User: A tryptophan sits among the loops and strands at the binding site of this bacterial nuclease, and an 81-residue helical minibinder is modelled across it.

The target is: MRLFMMILLVALLPQTAHAAWYIYCRNDRIVIDMRPLSQMKSGRDDSTICIIGPNFEFGPDARDWVEKNLRKKEGDSCSCR

The starting binder is: DRERLREFLRKLRDMIEMYQKQARENQQLLQQYQQELQQSSSSEELQSIQQELQQYQQRMQQNMQLMKEQYLRYVRRYLQQ

The two are predicted to dock like this:
């Protein structure tokens, strides 16, 4: 029974209380993804990555922001300079 | 009206497309973990890969729940206007 309570407490840890879509430049390409930066930088991944835009609750709004403000689309070139 | 409906349907389609992209990327990462498990020769390496896979599966389940909640919230917002 105590193990079940421990599992329940882990399940209550925040699934990012802010559902968010992030706008990254990863390996010189624009990427829109639900994963926060810490998950994008796994220990097996040597990608060069940075945040290049605001967060959005809905994915299409992130896509629209990239098109409106950067005049580009996901997969287009970018830089982390 | 007609323009509001078109915009709603376009963003709903975009949302589904972005969820499908996330699912494909998740499947690709799962395949990588499975290949590493098959190629593992040491118990330390095997244990490390299994821990990463467990964490990844938990995050994947959380992301699927977030996608469902985002979809329902977006539809509800449209219907309340």
């Amino acid at each position: 029974m105590r193990l079940f309570m421990m599992i329940l407490l882990v399940a209550l840890l925040p699934q990012t209380a802010h559902a968010a879509w992030y706008i990254y430049c990863r390996n010189d390409r624009i990427v829109i993804d639900m994963r926060p930066l810490s998950q994008m930088k796994s220990g097996r991944d040597d990608s060069t990555i940075c945040i290049i835009g605001p967060n959005f609750e809905f994915g299409p709004d992130a896509r629209d922001w990239v098109e409106k403000n950067l005049r580009k689309k996901e997969g287009d070139s970018c830089s982390c300079r | 009206d007609r323009e509001r409906l078109r915009e709603f349907l376009r963003k709903l389609r975009d949302m589904i497309e972005m969820y499908q992209k996330q699912a494909r990327e998740n499947q690709q990462l799962l395949q990588q973990y499975q290949q590493e498990l098959q190629q593992s020769s040491s118990s330390e390496e095997l244990q490390s890969i299994q821990q990463e896979l467990q964490q990844y599966q938990q995050r994947m389940q959380q992301n699927m729940q977030l996608m469902k909640e985002q979809y329902l919230r977006y539809v509800r917002r449209y219907l309340q206007q």

What surrounds that tryptophan?

Expert: Target W21 forms a hydrophobic patch with I32, M34, F58 and P60, bordered by charged residues such as D33, R35, R44, E57 and R63. None of these binders has been made or assayed, so all structures and binding effects are predictions.

User: Estimate whether the binder edits R59D and Q70E together improve, impair or maintain binding.

Expert: They improve predicted binding, and this variant becomes the working design. Both lie on the binder's second helix, where position 59 rests against target Q39 before and after. E70 keeps the hydrogen bond to target W21 and the contact with F58, trades packing on A19 for W21, and moves its backbone hydrogen bond from E57 to G59. A carboxylate plausibly suits these NH donors, but neither edit can be credited alone.

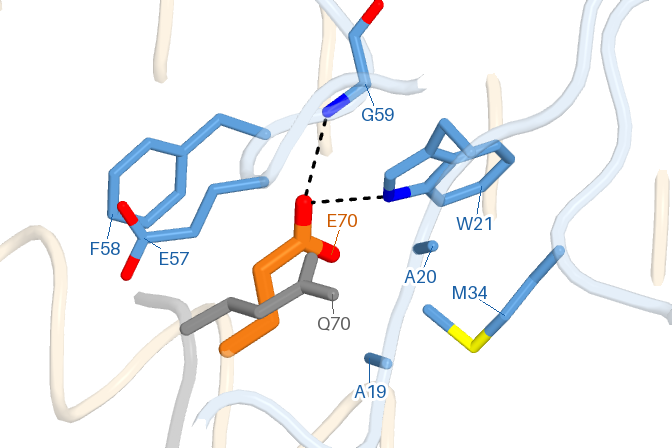
Q70E is shown with the old side chain gray, the new one orange and target residues, including W21, F58 and G59, blue. Each close-up shows one of several predicted models, with close polar atoms joined by dashes; the discussion ignores those that don't recur across predictions.

User: Is L66K good or bad for binding?

Expert: Neither, by prediction, so the working design stays. This second-helix side chain shifts from target A19 to M34, and binder R10 loses its salt bridge to target D64. Lysine's long carbon stem may stand in for leucine.

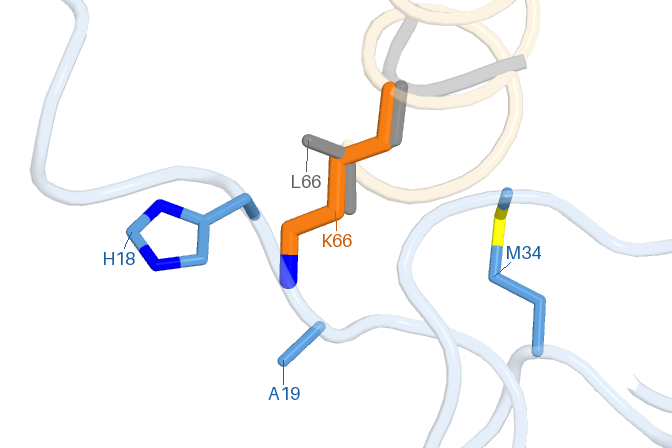
L66K appears beside target H18, A19 and M34.

User: Is complex formation favoured or disfavoured by I49L with D59N?

Expert: Neither; modelled formation is about the same, and the pair is not kept. Binder position 49 only grazes target R44 with either side chain, and N59 lies against target Q39 as D59 does. A negative charge at 59 therefore seems dispensable.

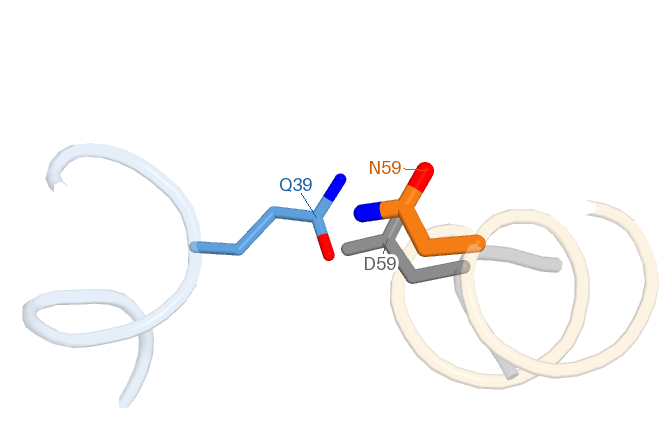
D59N is drawn with target Q39.

User: What is the expected affinity change for the K11N variant?

Expert: A predicted decrease, so K11 stays. On the first helix, this lysine leans on target P60 and pairs with D61. Asparagine still touches P60 and hydrogen-bonds to target R63, but the D61 salt bridge disappears, as does the one from binder R10 to target D64. A short, neutral amide probably serves this acidic stretch less well.

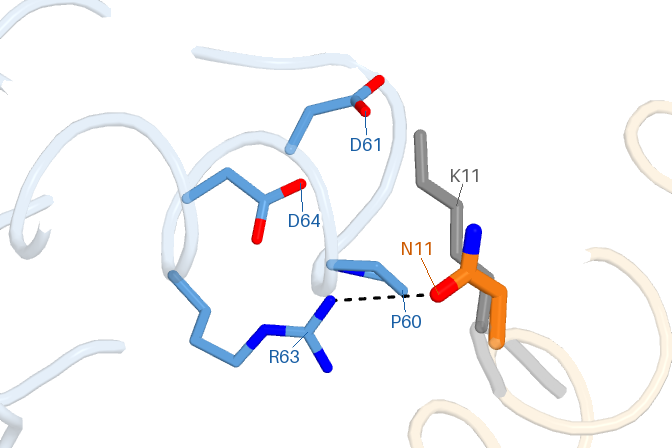
K11N is shown near target P60, D61, R63 and D64.

User: Does E70W sacrifice binding strength?

Expert: Yes, predicted strength falls sharply, and E70 is retained. Tryptophan lies against target E57, giving up the hydrogen bonds to W21 and the G59 backbone along with the packing on W21 and F58. The ring is probably too bulky for this spot, and it cannot accept hydrogen bonds as glutamate does.

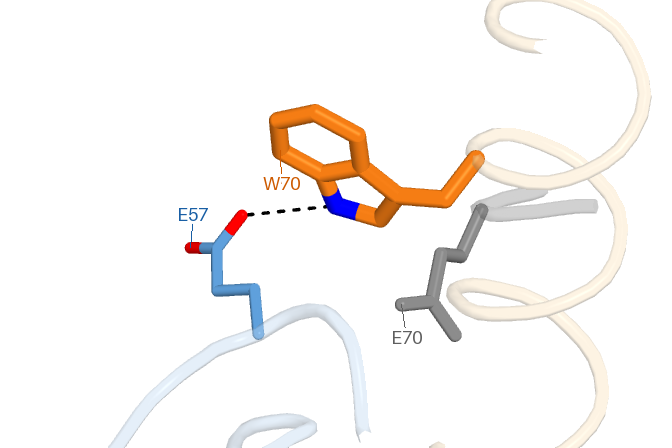
E70W is shown by target E57, with the old binder overlaid on the new pose.

User: Would you estimate that Q22R improves, impairs or maintains binding?

Expert: It is predicted to improve binding and joins the working design. On the first helix, Q22 only brushes target D33 and R35. Arginine forms a salt bridge with D33, though it also approaches the positive R35, and binder E25 loses its pairing with that residue. The longer reach toward this part of the target appears to outweigh those costs.

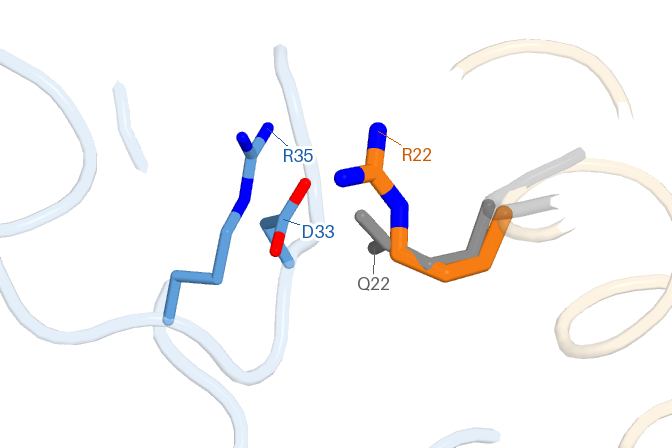
Q22R appears with target D33 and R35.

User: Good or bad for binding: D14I?

Expert: Neither good nor bad in the prediction, so D14 remains. Isoleucine preserves the first helix's packing against target P60 and R63. It drops both the salt bridge to R63 and the unfavourable closeness to target D64, changes that may roughly cancel.

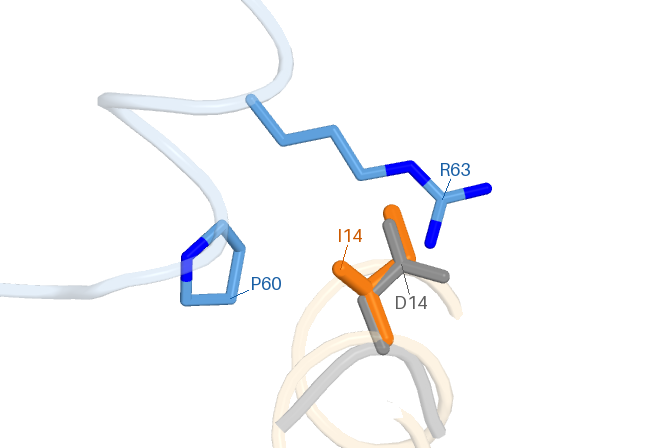
D14I is drawn beside target P60 and R63.

User: Do N63R and R77K together favour or disfavour complex formation?

Expert: They are predicted to disfavour it, and both are left out. Binder N63 touches target M34 and hydrogen-bonds to Q39, whereas arginine there sits against the like-charged target R35. Further along the second helix, K77 keeps contact with target F58 but lacks the arginine's salt bridge to E57. Either edit could be responsible.

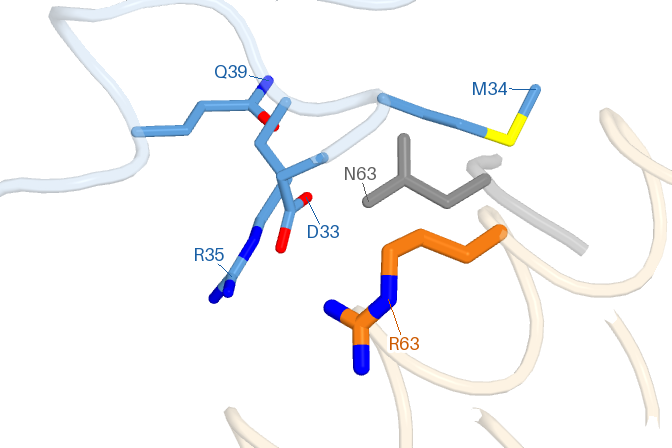
Binder N63R is shown among target D33, M34, R35 and Q39.

User: What affinity change is expected for Y74Q?

Expert: A large predicted decrease, so the tyrosine stays. Both side chains reach target F58 from the second helix, but an amide may be a poor substitute for an aromatic ring beside phenylalanine. Contacts also shift on the first helix, where binder K11 leaves target P60 for F58, so the effect may extend beyond one pair of residues.

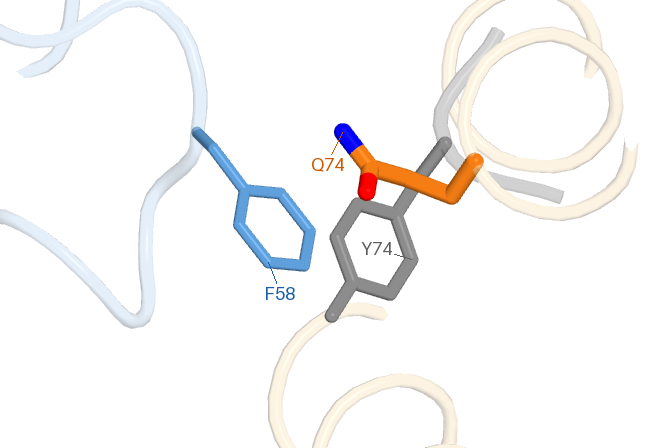
Y74Q appears next to target F58.

User: Does D14E cost any binding strength?

Expert: No, computed strength is preserved, and the working design is unchanged. Glutamate keeps the contact with target P60 and the salt bridge to R63, and it is still near the negative D64. The extra carbon seems to leave the same balance of attraction and repulsion.

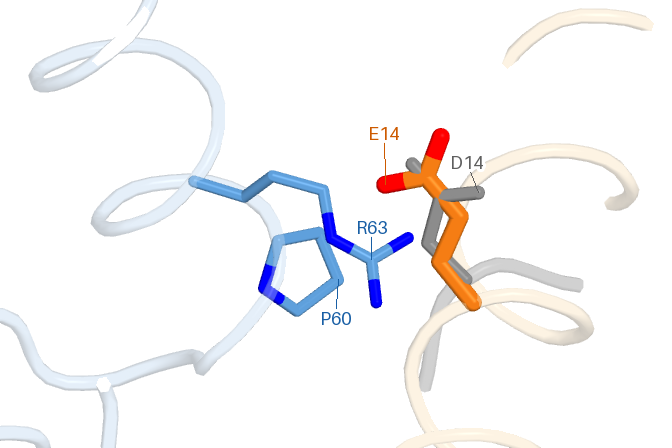
D14E is shown with target P60 and R63.

User: Estimate whether M15I improves, impairs or maintains binding.

Expert: It impairs predicted binding, so M15 is kept. In the working design, this first-helix methionine spans target F58 and P60, while isoleucine reaches only P60. Both are hydrophobic, which suggests that methionine's length and flexibility fit here better than a shorter, branched shape.

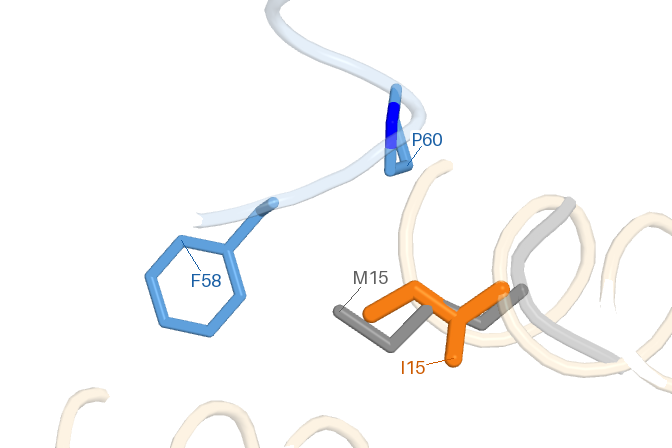
M15I is drawn near target F58 and P60, with the old binder superimposed on the new pose.

User: Is Y33H good or bad for binding?

Expert: Bad, by a wide predicted margin, and it is set aside. Y33, on the first helix, only skims target R44, and histidine has no lasting target contact. Elsewhere, binder M18 loses target I32, and binder D59 and N63 both lose target Q39. The tyrosine may help position the helices, since its own slight contact does not explain so large a drop.

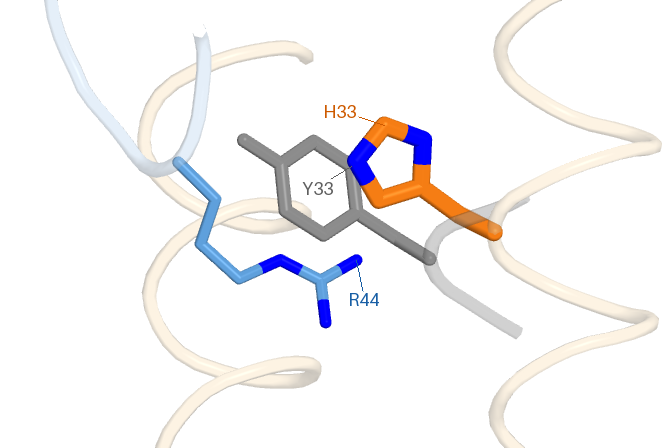
Y33H appears with target R44.

User: Is complex formation favoured or disfavoured by L29Q?

Expert: Favoured, as modelled, and the edit enters the working design. Neither side chain at this first-helix position contacts the target consistently. Binder R22 gains packing against target R35, and binder E52 against target R44. The benefit may be indirect, but the contacts do not show how it arises.

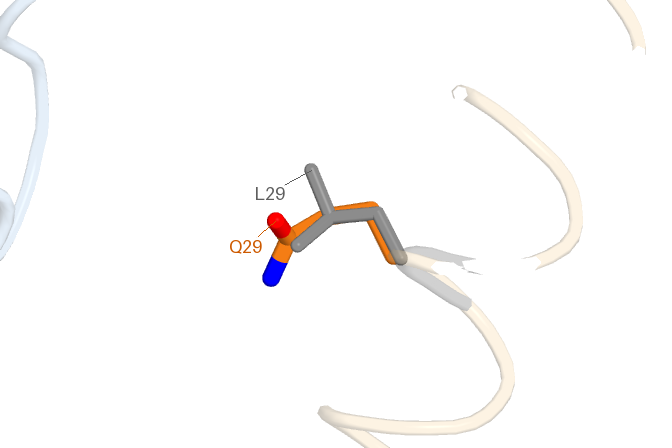
L29Q is shown with no target residue near enough to draw.

User: What is the expected affinity change for E36A?

Expert: None to speak of is predicted, and E36 stays. Alanine removes the first helix's salt bridge to target R44 and adds no contact in its place. Binder E52 also pairs with that arginine, which may make a second acid unnecessary.

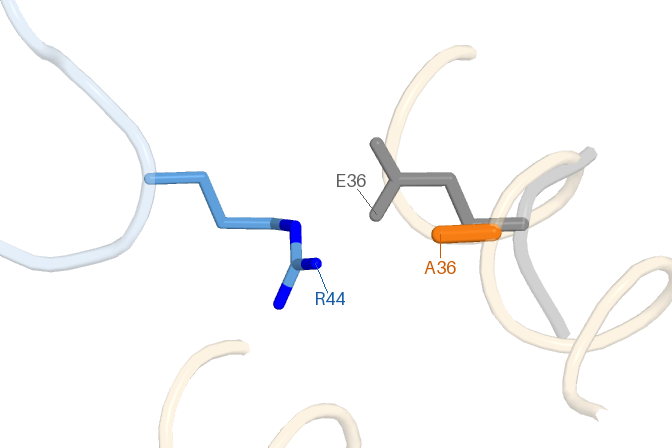
E36A is drawn with target R44.

User: Does L66E sacrifice binding strength?

Expert: No, predicted strength holds, though the edit is not adopted. Binder L66 now rests on target M34; glutamate touches target A19 instead, and binder N63 also loses its M34 contact. With lysine and glutamate both tolerated, position 66 seems to have little charge preference.

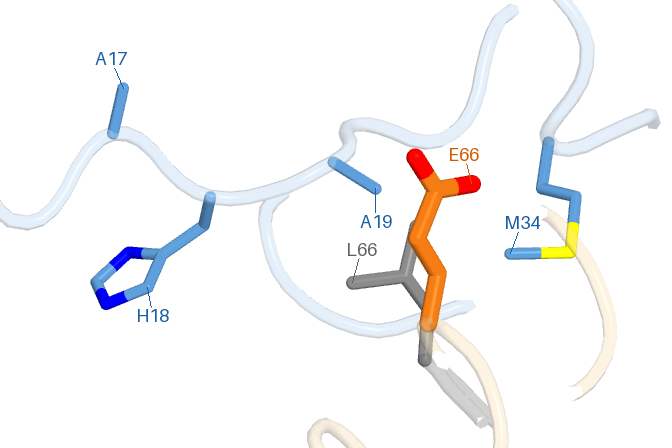
L66E appears near target A17, H18, A19 and M34.

User: What is your estimate for E52V with N63S: is binding improved, impaired or maintained?

Expert: It is predicted to be severely impaired, so neither edit is kept. On the second helix, V52 still touches target R44 but loses the salt bridge and the contact with G43. Binder S63 scarcely reaches target M34 and lacks the hydrogen bond to Q39. Losing both polar links plausibly explains the drop, though their shares cannot be separated.

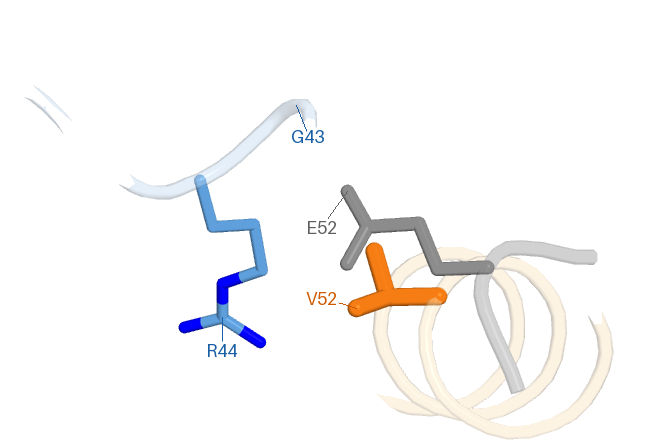
E52V is shown beside target G43 and R44.

User: Good or bad for binding: E36D?

Expert: Neither, as computed, so the working design stands. The shorter acid still forms the salt bridge to target R44, and binder M18 adds contact with target R63. Together with the alanine result, this suggests that little depends on position 36.

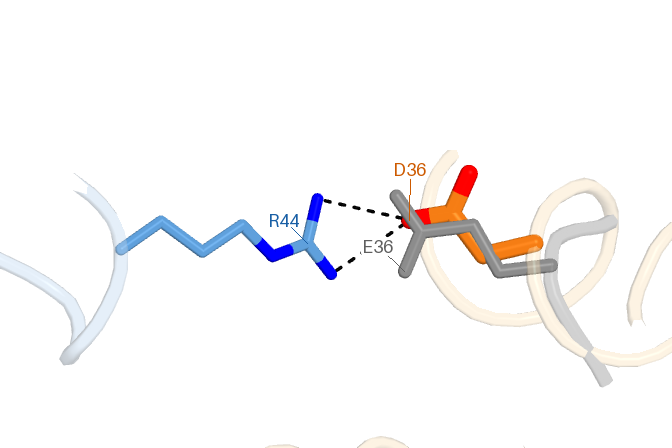
E36D appears alongside target R44.

User: Does R22Q favour or disfavour the complex?

Expert: It is expected to disfavour it, so R22 stays. In the working design, the arginine now lies against target R35 without its earlier salt bridge to D33. Glutamine makes only glancing contact with both, and binder E52 loses its packing on target R44. Arginine's advantage may therefore owe more to reach and packing than to a particular charge pair.

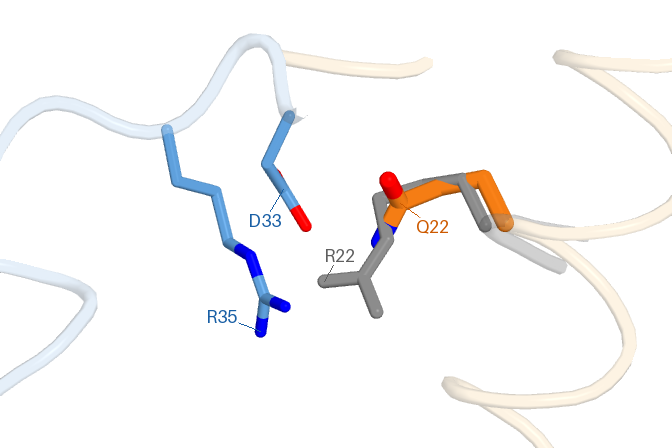
R22Q is drawn near target D33 and R35.

User: What affinity change is expected for the Y74H variant?

Expert: Essentially none is predicted, and Y74 remains. Histidine only grazes target F58, while binder R73 picks up contact with it. Since histidine is tolerated and glutamine is not, an aromatic ring may be what matters, although closeness to F58 does not explain the difference.

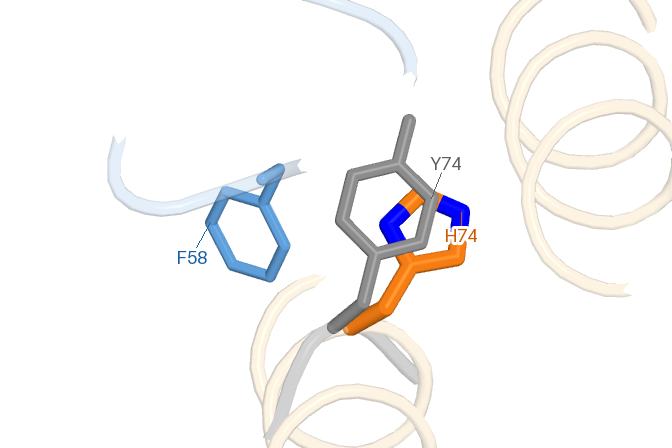
Y74H is shown with target F58.

User: Which design comes out best overall?

Expert: The working design carrying Q22R, L29Q, R59D and Q70E does. It is predicted to bind far better than the start, with a confidently modelled interface.

Its sequence is: DRERLREFLRKLRDMIEMYQKRARENQQQLQQYQQELQQSSSSEELQSIQQELQQYQQDMQQNMQLMKEEYLRYVRRYLQQ

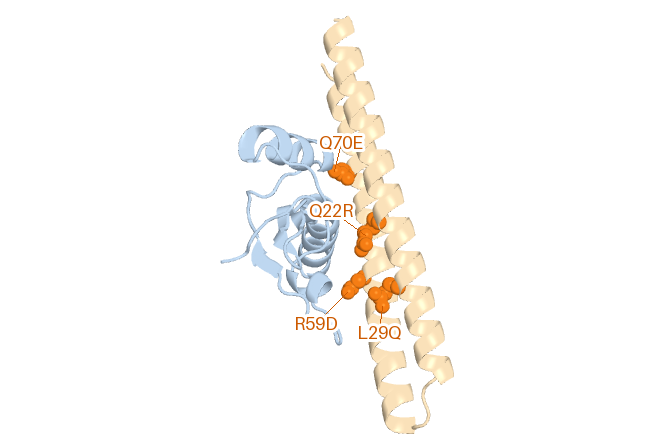
The final complex is shown with the target pale blue, the binder pale orange and the side chains that differ from the start as orange spheres.

User: What does this target want from a binder?

Expert: At the hydrophobic patch, the predictions favour a flexible methionine at binder position 15, an aromatic ring at 74, and a hydrogen-bond acceptor such as glutamate at 70, facing target W21 and the G59 backbone. Binder M18 also covers the patch, though no variant probes it.

Around the rim, they favour lysine at 11 for target D61 and arginine at 22 near target D33 and R35. They also support keeping binder E52, N63 and R77 opposite target R44, Q39 and E57 respectively, although that evidence comes only from paired edits. Binder Y33 and Q29 are preferred despite little or no direct contact, while positions 14, 36, 49, 59 and 66 tolerate some substitution.

The predictions argue against tryptophan at binder position 70, isoleucine at 15, histidine at 33, and neutral amides at 11, 22 or 74.